The target is a Bola-like protein from Pezizomycotina.

Target sequence: MSASSGVTPESLKALLEEKVGAVHVEIADLSGGCGQMFEAVIVSQQFEKKTTLARHRLVNAALKEQIAAIHAWTPKCHTPEEWEKKKAQA

Starting minibinder sequence: LSAETLWLIRPIREDIEKLKKEGVSESEEEEFLEMSAWQFRKLGVSENDIKRIIREFKEELKQKQ

A model of the two together, with the target as the first chain:
């Protein structure tokens, strides 16, 4: 898409791995491939013992510039333990 | 409201339900509402509509019955 934000799932994943310690990342572009609206599954040990708001603070600080360049960002933050339990229920 | 705005309202309301269960301080509530307002502003929602939406979210957070 020539009108895209320049933010890609690959770039978001790399930053989450580097800055948030993510061991698993799934990114969905909800804008039909235009790179403007993303939903993310993020698995990191750094989310342990953190509230929903604290987890959002950590992610948003790491991705501040990328989030500013897009229209919407909706993270789903899990610890590795939470994620393993979620997968076992599938 | 635009389709993008409606898309954003739904996950924010899901977060509100989690925040109600966790319990939030007044300062955390304000922070969450400011973060939400910032995202609507990026979508081009008018300041008047943003104020109305945020007032609704604040009321939802206060409904701890």
């Amino acid at each position: 898409m020539s009108a895209s934000s320049g933010v890609t799932p690959e770039s978001l994943k790399a930053l989450l791995e580097e800055k948030v310690g993510a061991v698993h990342v799934e990114i969905a572009d909800l804008s039909g491939g235009c790179g403007q609206m993303f939903e993310a599954v993020i698995v990191s040990q750094q989310f342990e013992k953190k509230t929903t708001l604290a987890r959002h603070r950590l992610v948003n600080a790491a991705l501040k510039e990328q989030i500013a360049a897009i229209h919407a960002w909706t993270p789903k933050c899990h610890t590795p333990e939470e994620w393993e339990k979620k997968k076992a229920q599938a | 409201l635009s389709a993008e705005t409606l898309w954003l309202i739904r996950p924010i309301r899901e977060d509100i339900e989690k925040l109600k269960k966790e319990g939030v301080s007044e300062s955390e509530e304000e922070e969450f509402l400011e973060m939400s307002a910032w995202q609507f502003r990026k979508l081009g929602v008018s300041e008047n509509d943003i104020k109305r939406i945020i007032r609704e979210f604040k009321e939802e957070l206060k409904q701890k019955q």

All structures and binding outcomes described here are computed, and none has been measured.

## Trial 1: D15Q/E22N

The double mutant D15Q/E22N underperforms the starting design in silico by a wide margin. In binder helix 1, D15 originally grazes target T52 and H56, while E22 rests against target T51 and T52 and hydrogen-bonds to both the backbone and side chain of T52. The variant cannot be placed reliably on the target. A shorter, neutral asparagine may fail to make those bonds, although the two mutations are not separated. The starting design remains the incumbent, the running best on which each trial builds.

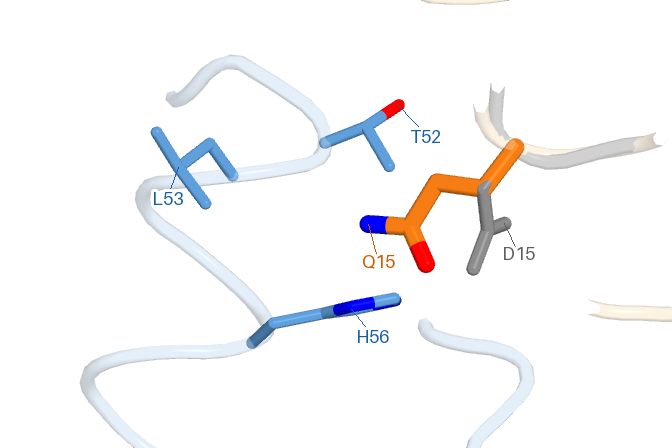
D15Q is laid onto the earlier design's pose, with the old side chain in gray, the new one in orange and target T52, L53 and H56 in blue. In every panel, a dashed line is a polar contact in that particular model; some don't hold up in repeat predictions, and the text doesn't count them.

## Trial 2: L19N

L19N, in helix 1, performs on a par with the incumbent in silico and is not kept. Leucine and asparagine both merely brush target T52 and L53, which suggests that little depends on this side chain. A new contact between binder K18 and target T52 brings no evident benefit.

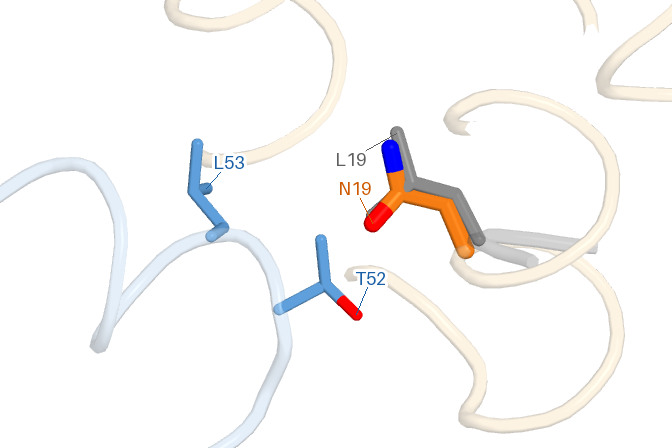
L19N is shown beside target T52 and L53.

## Trial 3: F32Y

With F32Y in helix 2, the design roughly matches the incumbent in silico. Phenylalanine only skims target L53, whereas tyrosine sits more fully against it. The closer contact appears to add little, and F32 stays.

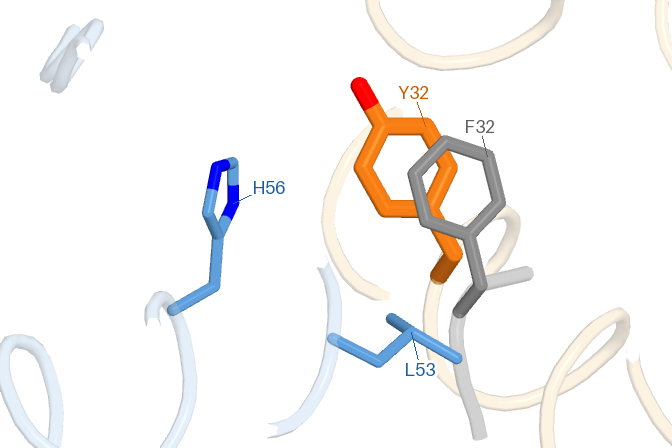
F32Y is shown with target L53 and H56.

## Trial 4: P11G/E22F

P11G/E22F severely underperforms in silico and is discarded. In the incumbent's helix 1, P11 lies against target T74 and E22 hydrogen-bonds to target T52, but the variant has no dependable bound arrangement. Glycine offers no side chain for packing, and phenylalanine cannot replace the hydrogen bonds, so either mutation could be responsible.

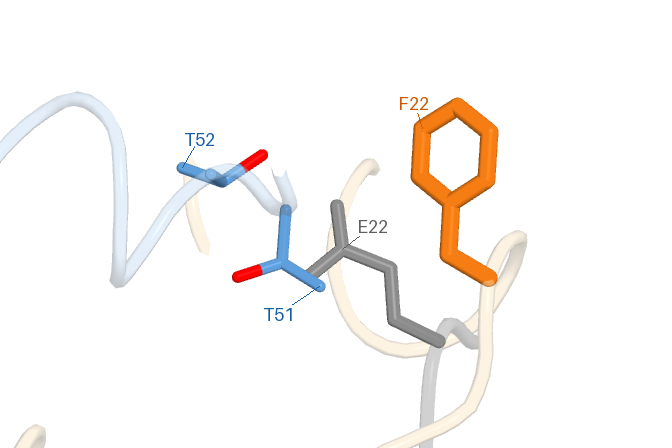
E22F appears next to target T51 and T52.

## Trial 5: W7Y

W7Y outperforms the incumbent in silico and is carried forward. The tryptophan in helix 1 leans on target L30, which the smaller tyrosine scarcely reaches. Tyrosine keeps an aromatic ring and adds a hydroxyl, but no new interaction appears, so the contacts do not explain the gain.

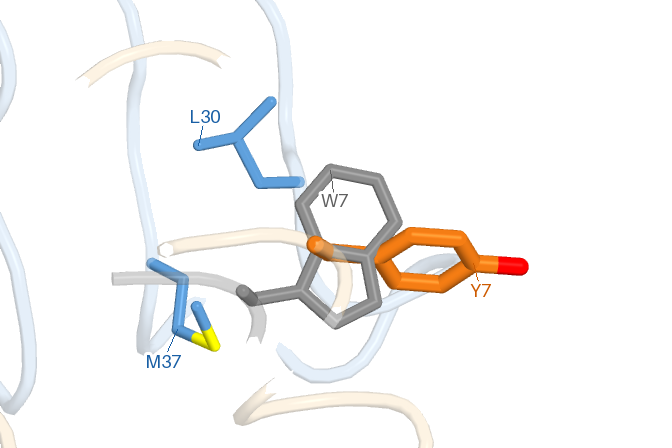
W7Y is drawn with target L30 and M37.

## Trial 6: P11Q/D15N

Adding P11Q/D15N to helix 1 gives a design that outperforms the incumbent in silico and replaces it. In the W7Y background, target K76 forms a hydrogen bond with the backbone of binder P11 and a salt bridge with binder D15. The new Q11 preserves the contact with target T74 and hydrogen-bonds to K76, while N15 gives up the salt bridge and only grazes target T52 and H56. Elsewhere, binder Y7 gains a hydrogen bond to target E39, and binder L43 leaves target M37. Replacing a proline may also steady the helix, but neither mutation can be credited alone.

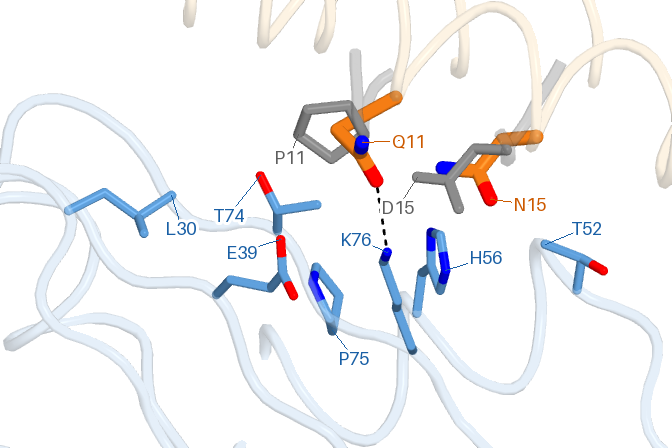
P11Q/D15N is shown among target L30, E39, T52, H56, T74, P75 and K76.

## Trial 7: L8M

In silico, L8M outperforms the incumbent, and the mutation is retained. Leucine at this helix 1 position lightly touches target T74, and methionine extends that light contact to A72 and W73. Binder Q39 also gains contact with target A72 and a hydrogen bond to the backbone of target H71. The flexible, unbranched methionine may let the binder settle more closely along the target strand.

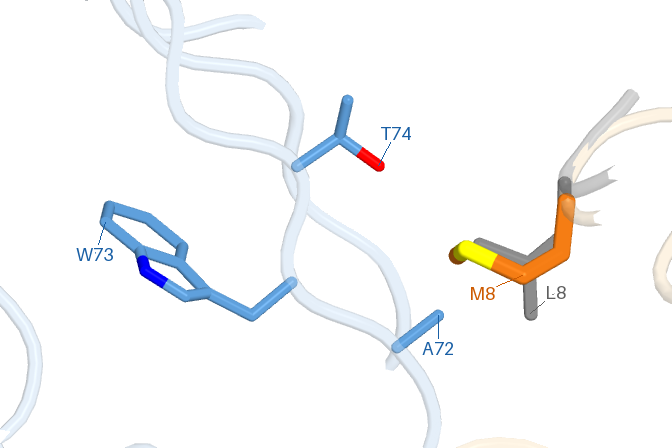
L8M is shown alongside target A72, W73 and T74.

## Trial 8: E28W

E28W, in helix 2, underperforms heavily in silico and is dropped. Glutamate lies against target L53, and tryptophan contacts both L53 and R57. Binder K18 gains contact with target T52, while binder E31 loses its contact with target L53. The bulky ring may disturb the local fit, and it removes a negative charge near the target's arginine.

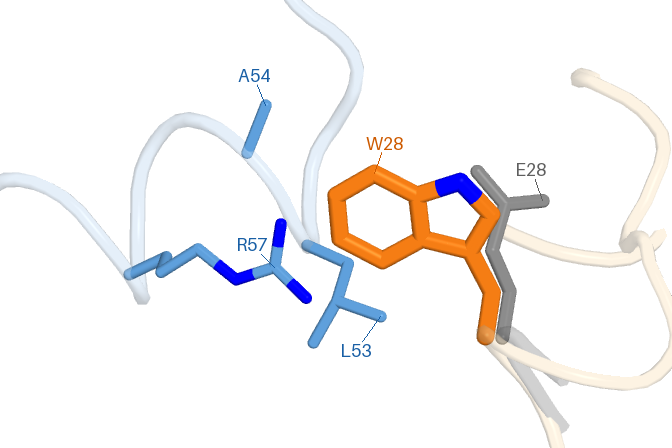
E28W is drawn with target L53, A54 and R57.

## Trial 9: E4P/E56Q

E4P/E56Q leaves performance in silico essentially unchanged and is not adopted. Proline contacts target M37 as glutamate does, although binder Y7 loses its own contact with M37. Proline is probably tolerated because it falls near the start of helix 1. Binder position 56, in helix 3, makes no lasting target contact with either side chain.

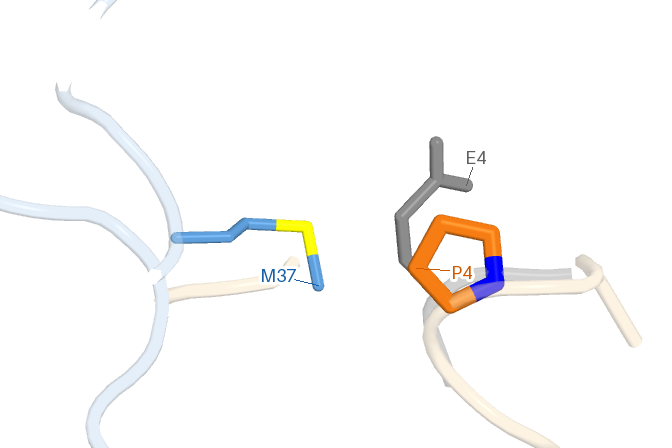
E4P is shown beside target M37.

## Trial 10: E22L

The single mutation E22L greatly underperforms in silico, and the incumbent stands. Leucine is similar in bulk to glutamate but cannot reproduce its hydrogen bonds to target T52, and no reliable complex is predicted. This isolates binder position 22 and suggests that losing E22 could suffice to explain trials 1 and 4. Target T52 begins a helix, where exposed backbone amides generally suit a carboxylate.

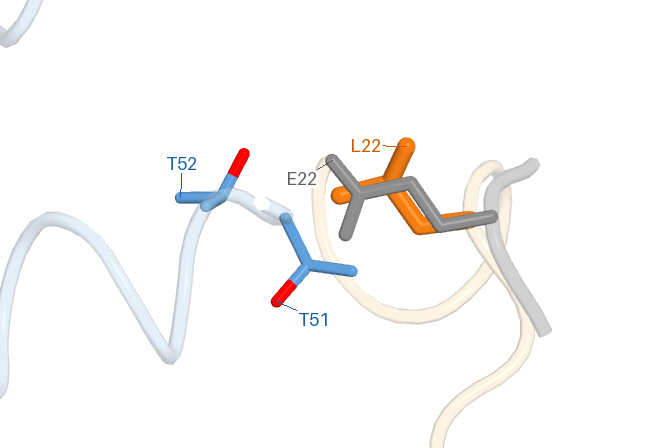
E22L appears with target T51 and T52.

## Trial 11: W38Y

W38Y, in helix 2, comes out about level with the incumbent in silico and is set aside. Tryptophan rests on target I67, whereas tyrosine only skims I67 and A68. Binder Q39 loses its contacts with target H71 and A72, while binder E31 and M35 gain packing against target R57 and L53, respectively. These shifts may offset one another.

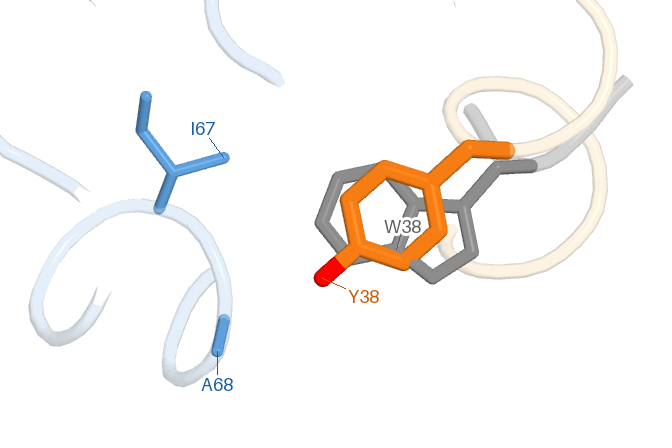
W38Y is shown with target I67 and A68.

## Trial 12: E4L/Y7S

The helix 1 pair E4L/Y7S underperforms the incumbent in silico by a large margin and is rejected. L4 maintains contact with target M37, but S7 loses the tyrosine's packing against target L30 and M37 and its hydrogen bond to target E39. Binder Q11 also loses its bond to target K76, and binder Q39 its contacts with target H71 and A72. Removal of the aromatic ring is the likelier cause, although Y7S is not tested alone.

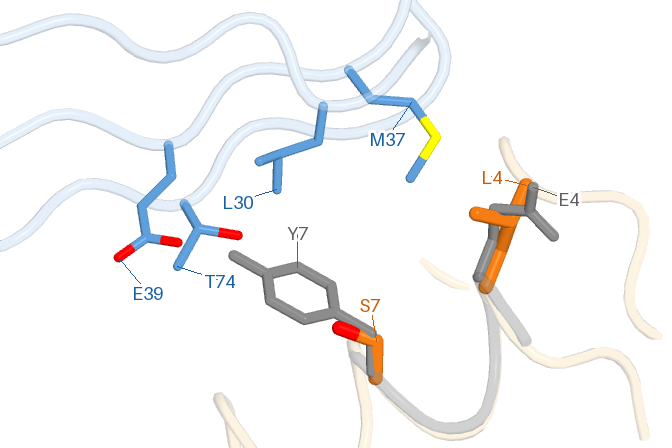
E4L/Y7S is drawn with target L30, M37, E39 and T74.

## Trial 13: T5V

T5V makes no appreciable difference in silico, so T5 stays. Neither side chain at this helix 1 position engages the target consistently, which probably explains why exchanging a hydroxyl for a methyl group matters so little.

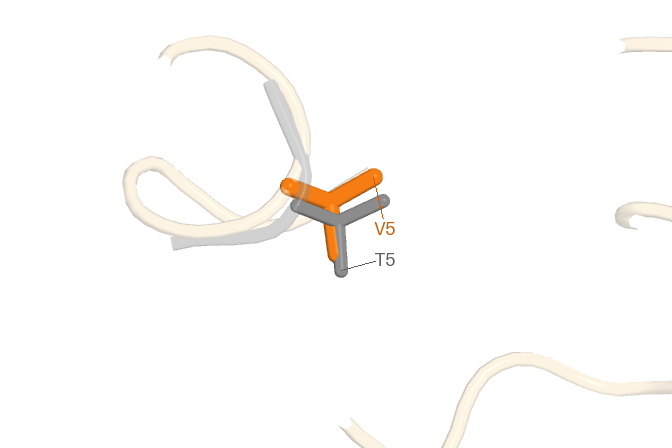
T5V is shown with no target residue near enough to draw.

## Trial 14: E28D

The E28D variant performs comparably to the incumbent in silico and is not retained. Aspartate keeps the contact with target L53 and adds a salt bridge to target R57, without a net gain. Taken with E28W, this suggests that the site accommodates a modest acidic side chain much better than a large aromatic one.

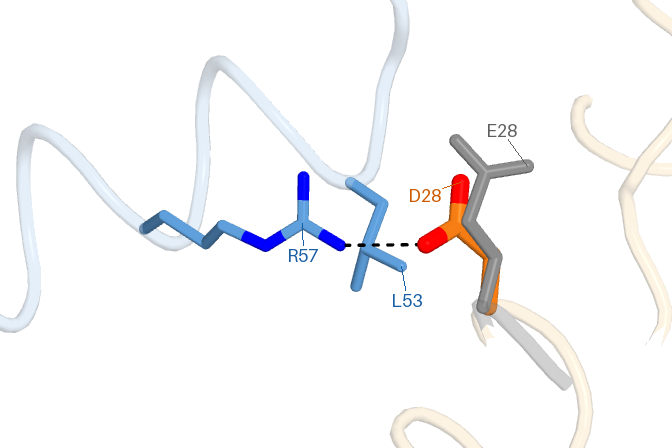
E28D is shown beside target L53 and R57.

## Trial 15: E31P

E31P underperforms in silico, leaving the incumbent in place. Glutamate contacts target L53 and forms a salt bridge with target R57, and proline does neither. Binder Q39 also loses its bond to the backbone of target W73, and new contacts from binder L19 and F32 to target L53 do not compensate. Besides removing the charge, proline may distort helix 2.

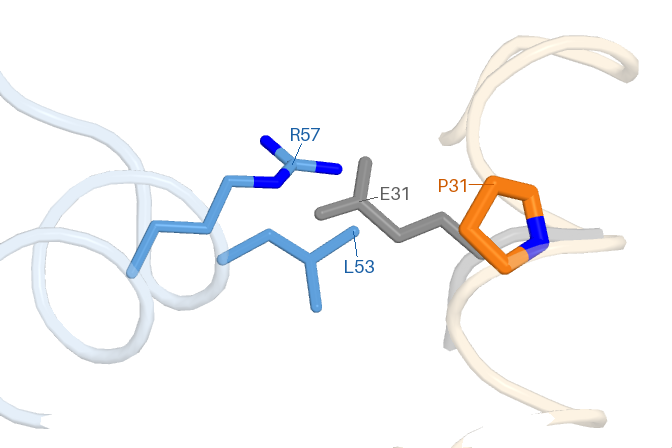
E31P is drawn with target L53 and R57.

## Trial 16: Q11K

With Q11K, the design underperforms the incumbent in silico, and Q11 is kept. Lysine still lies against target T74, but the hydrogen bond to target K76 gives way to two positive charges in close proximity. The lost bond and the repulsion plausibly both contribute.

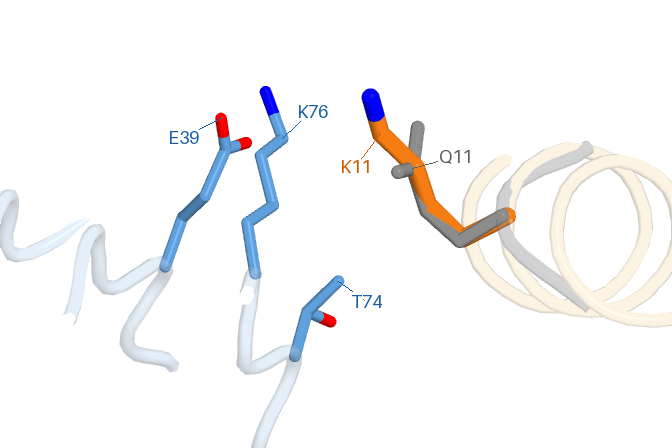
Q11K appears among target E39, T74 and K76.

## Trial 17: F40L

F40L effectively ties with the incumbent in silico and is not carried forward. Neither residue at this helix 2 position has a persistent target contact. Binder Q39 loses its contacts with target H71 and A72, as in trial 11, which suggests that these particular interactions are dispensable.

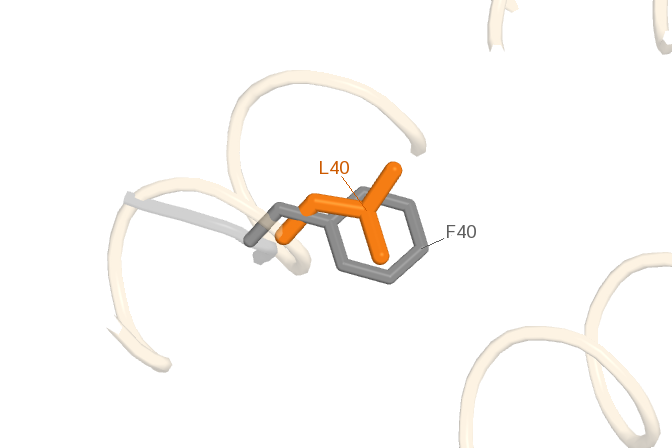
F40L is shown without target residues, none being close enough to draw.

## Trial 18: M35I

M35I, in helix 2, neither outperforms nor underperforms the incumbent in silico, and M35 stays. Methionine brushes target L53 and N60, whereas isoleucine has no sustained contact. Those marginal interactions seem to contribute little.

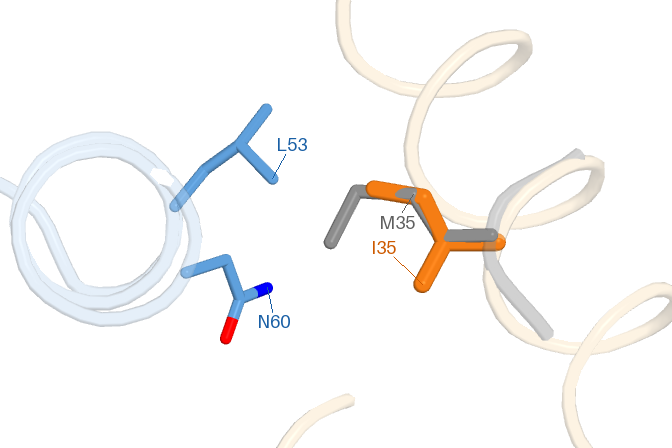
M35I is shown with target L53 and N60.

## The resulting design

The best design overall is the incumbent from trial 7, carrying W7Y/L8M/P11Q/D15N. It far outperforms the starting design in silico, and its interface is predicted with confidence.

Final sequence: LSAETLYMIRQIRENIEKLKKEGVSESEEEEFLEMSAWQFRKLGVSENDIKRIIREFKEELKQKQ

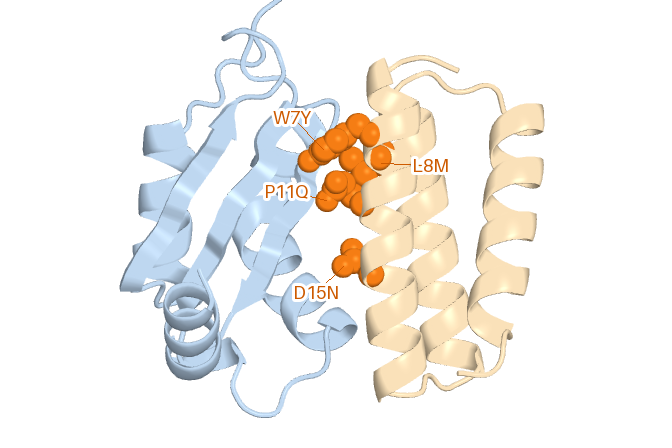
The whole final complex is shown with the target in pale blue, the binder in pale orange and the side chains that differ from the start as orange spheres.

## What the predictions favor

On binder helix 1, the predictions favor a glutamate at position 22, hydrogen-bonded to target T52, and a tyrosine at position 7, whose ring meets target L30 and M37 and whose hydroxyl can bond to E39. Methionine is preferred to leucine at binder position 8. Target K76 is best met by polar or acidic partners, here binder Q11 and E14, although the benefit of Q11 over proline is seen only together with N15.

On helix 2, the favored design presents acidic side chains at positions 28 and 31 to target L53 and R57, and an aromatic residue at position 38, where tyrosine serves about as well as tryptophan, to target I67. Binder Q39 hydrogen-bonds to the target backbone at H71 and W73, binder K42 does so at I67 and I70, and binder L43 rests against target H71. These three binder positions are never mutated, so their roles are inferred from the modelled structure alone.

Binder positions 5, 19, 32, 35 and 40 tolerate the mutations tried but gain nothing from them. The predictions argue against replacing E22, shrinking position 7 to a small polar residue, placing a bulky ring at 28 or a proline at 31, and bringing a positive charge close to target K76.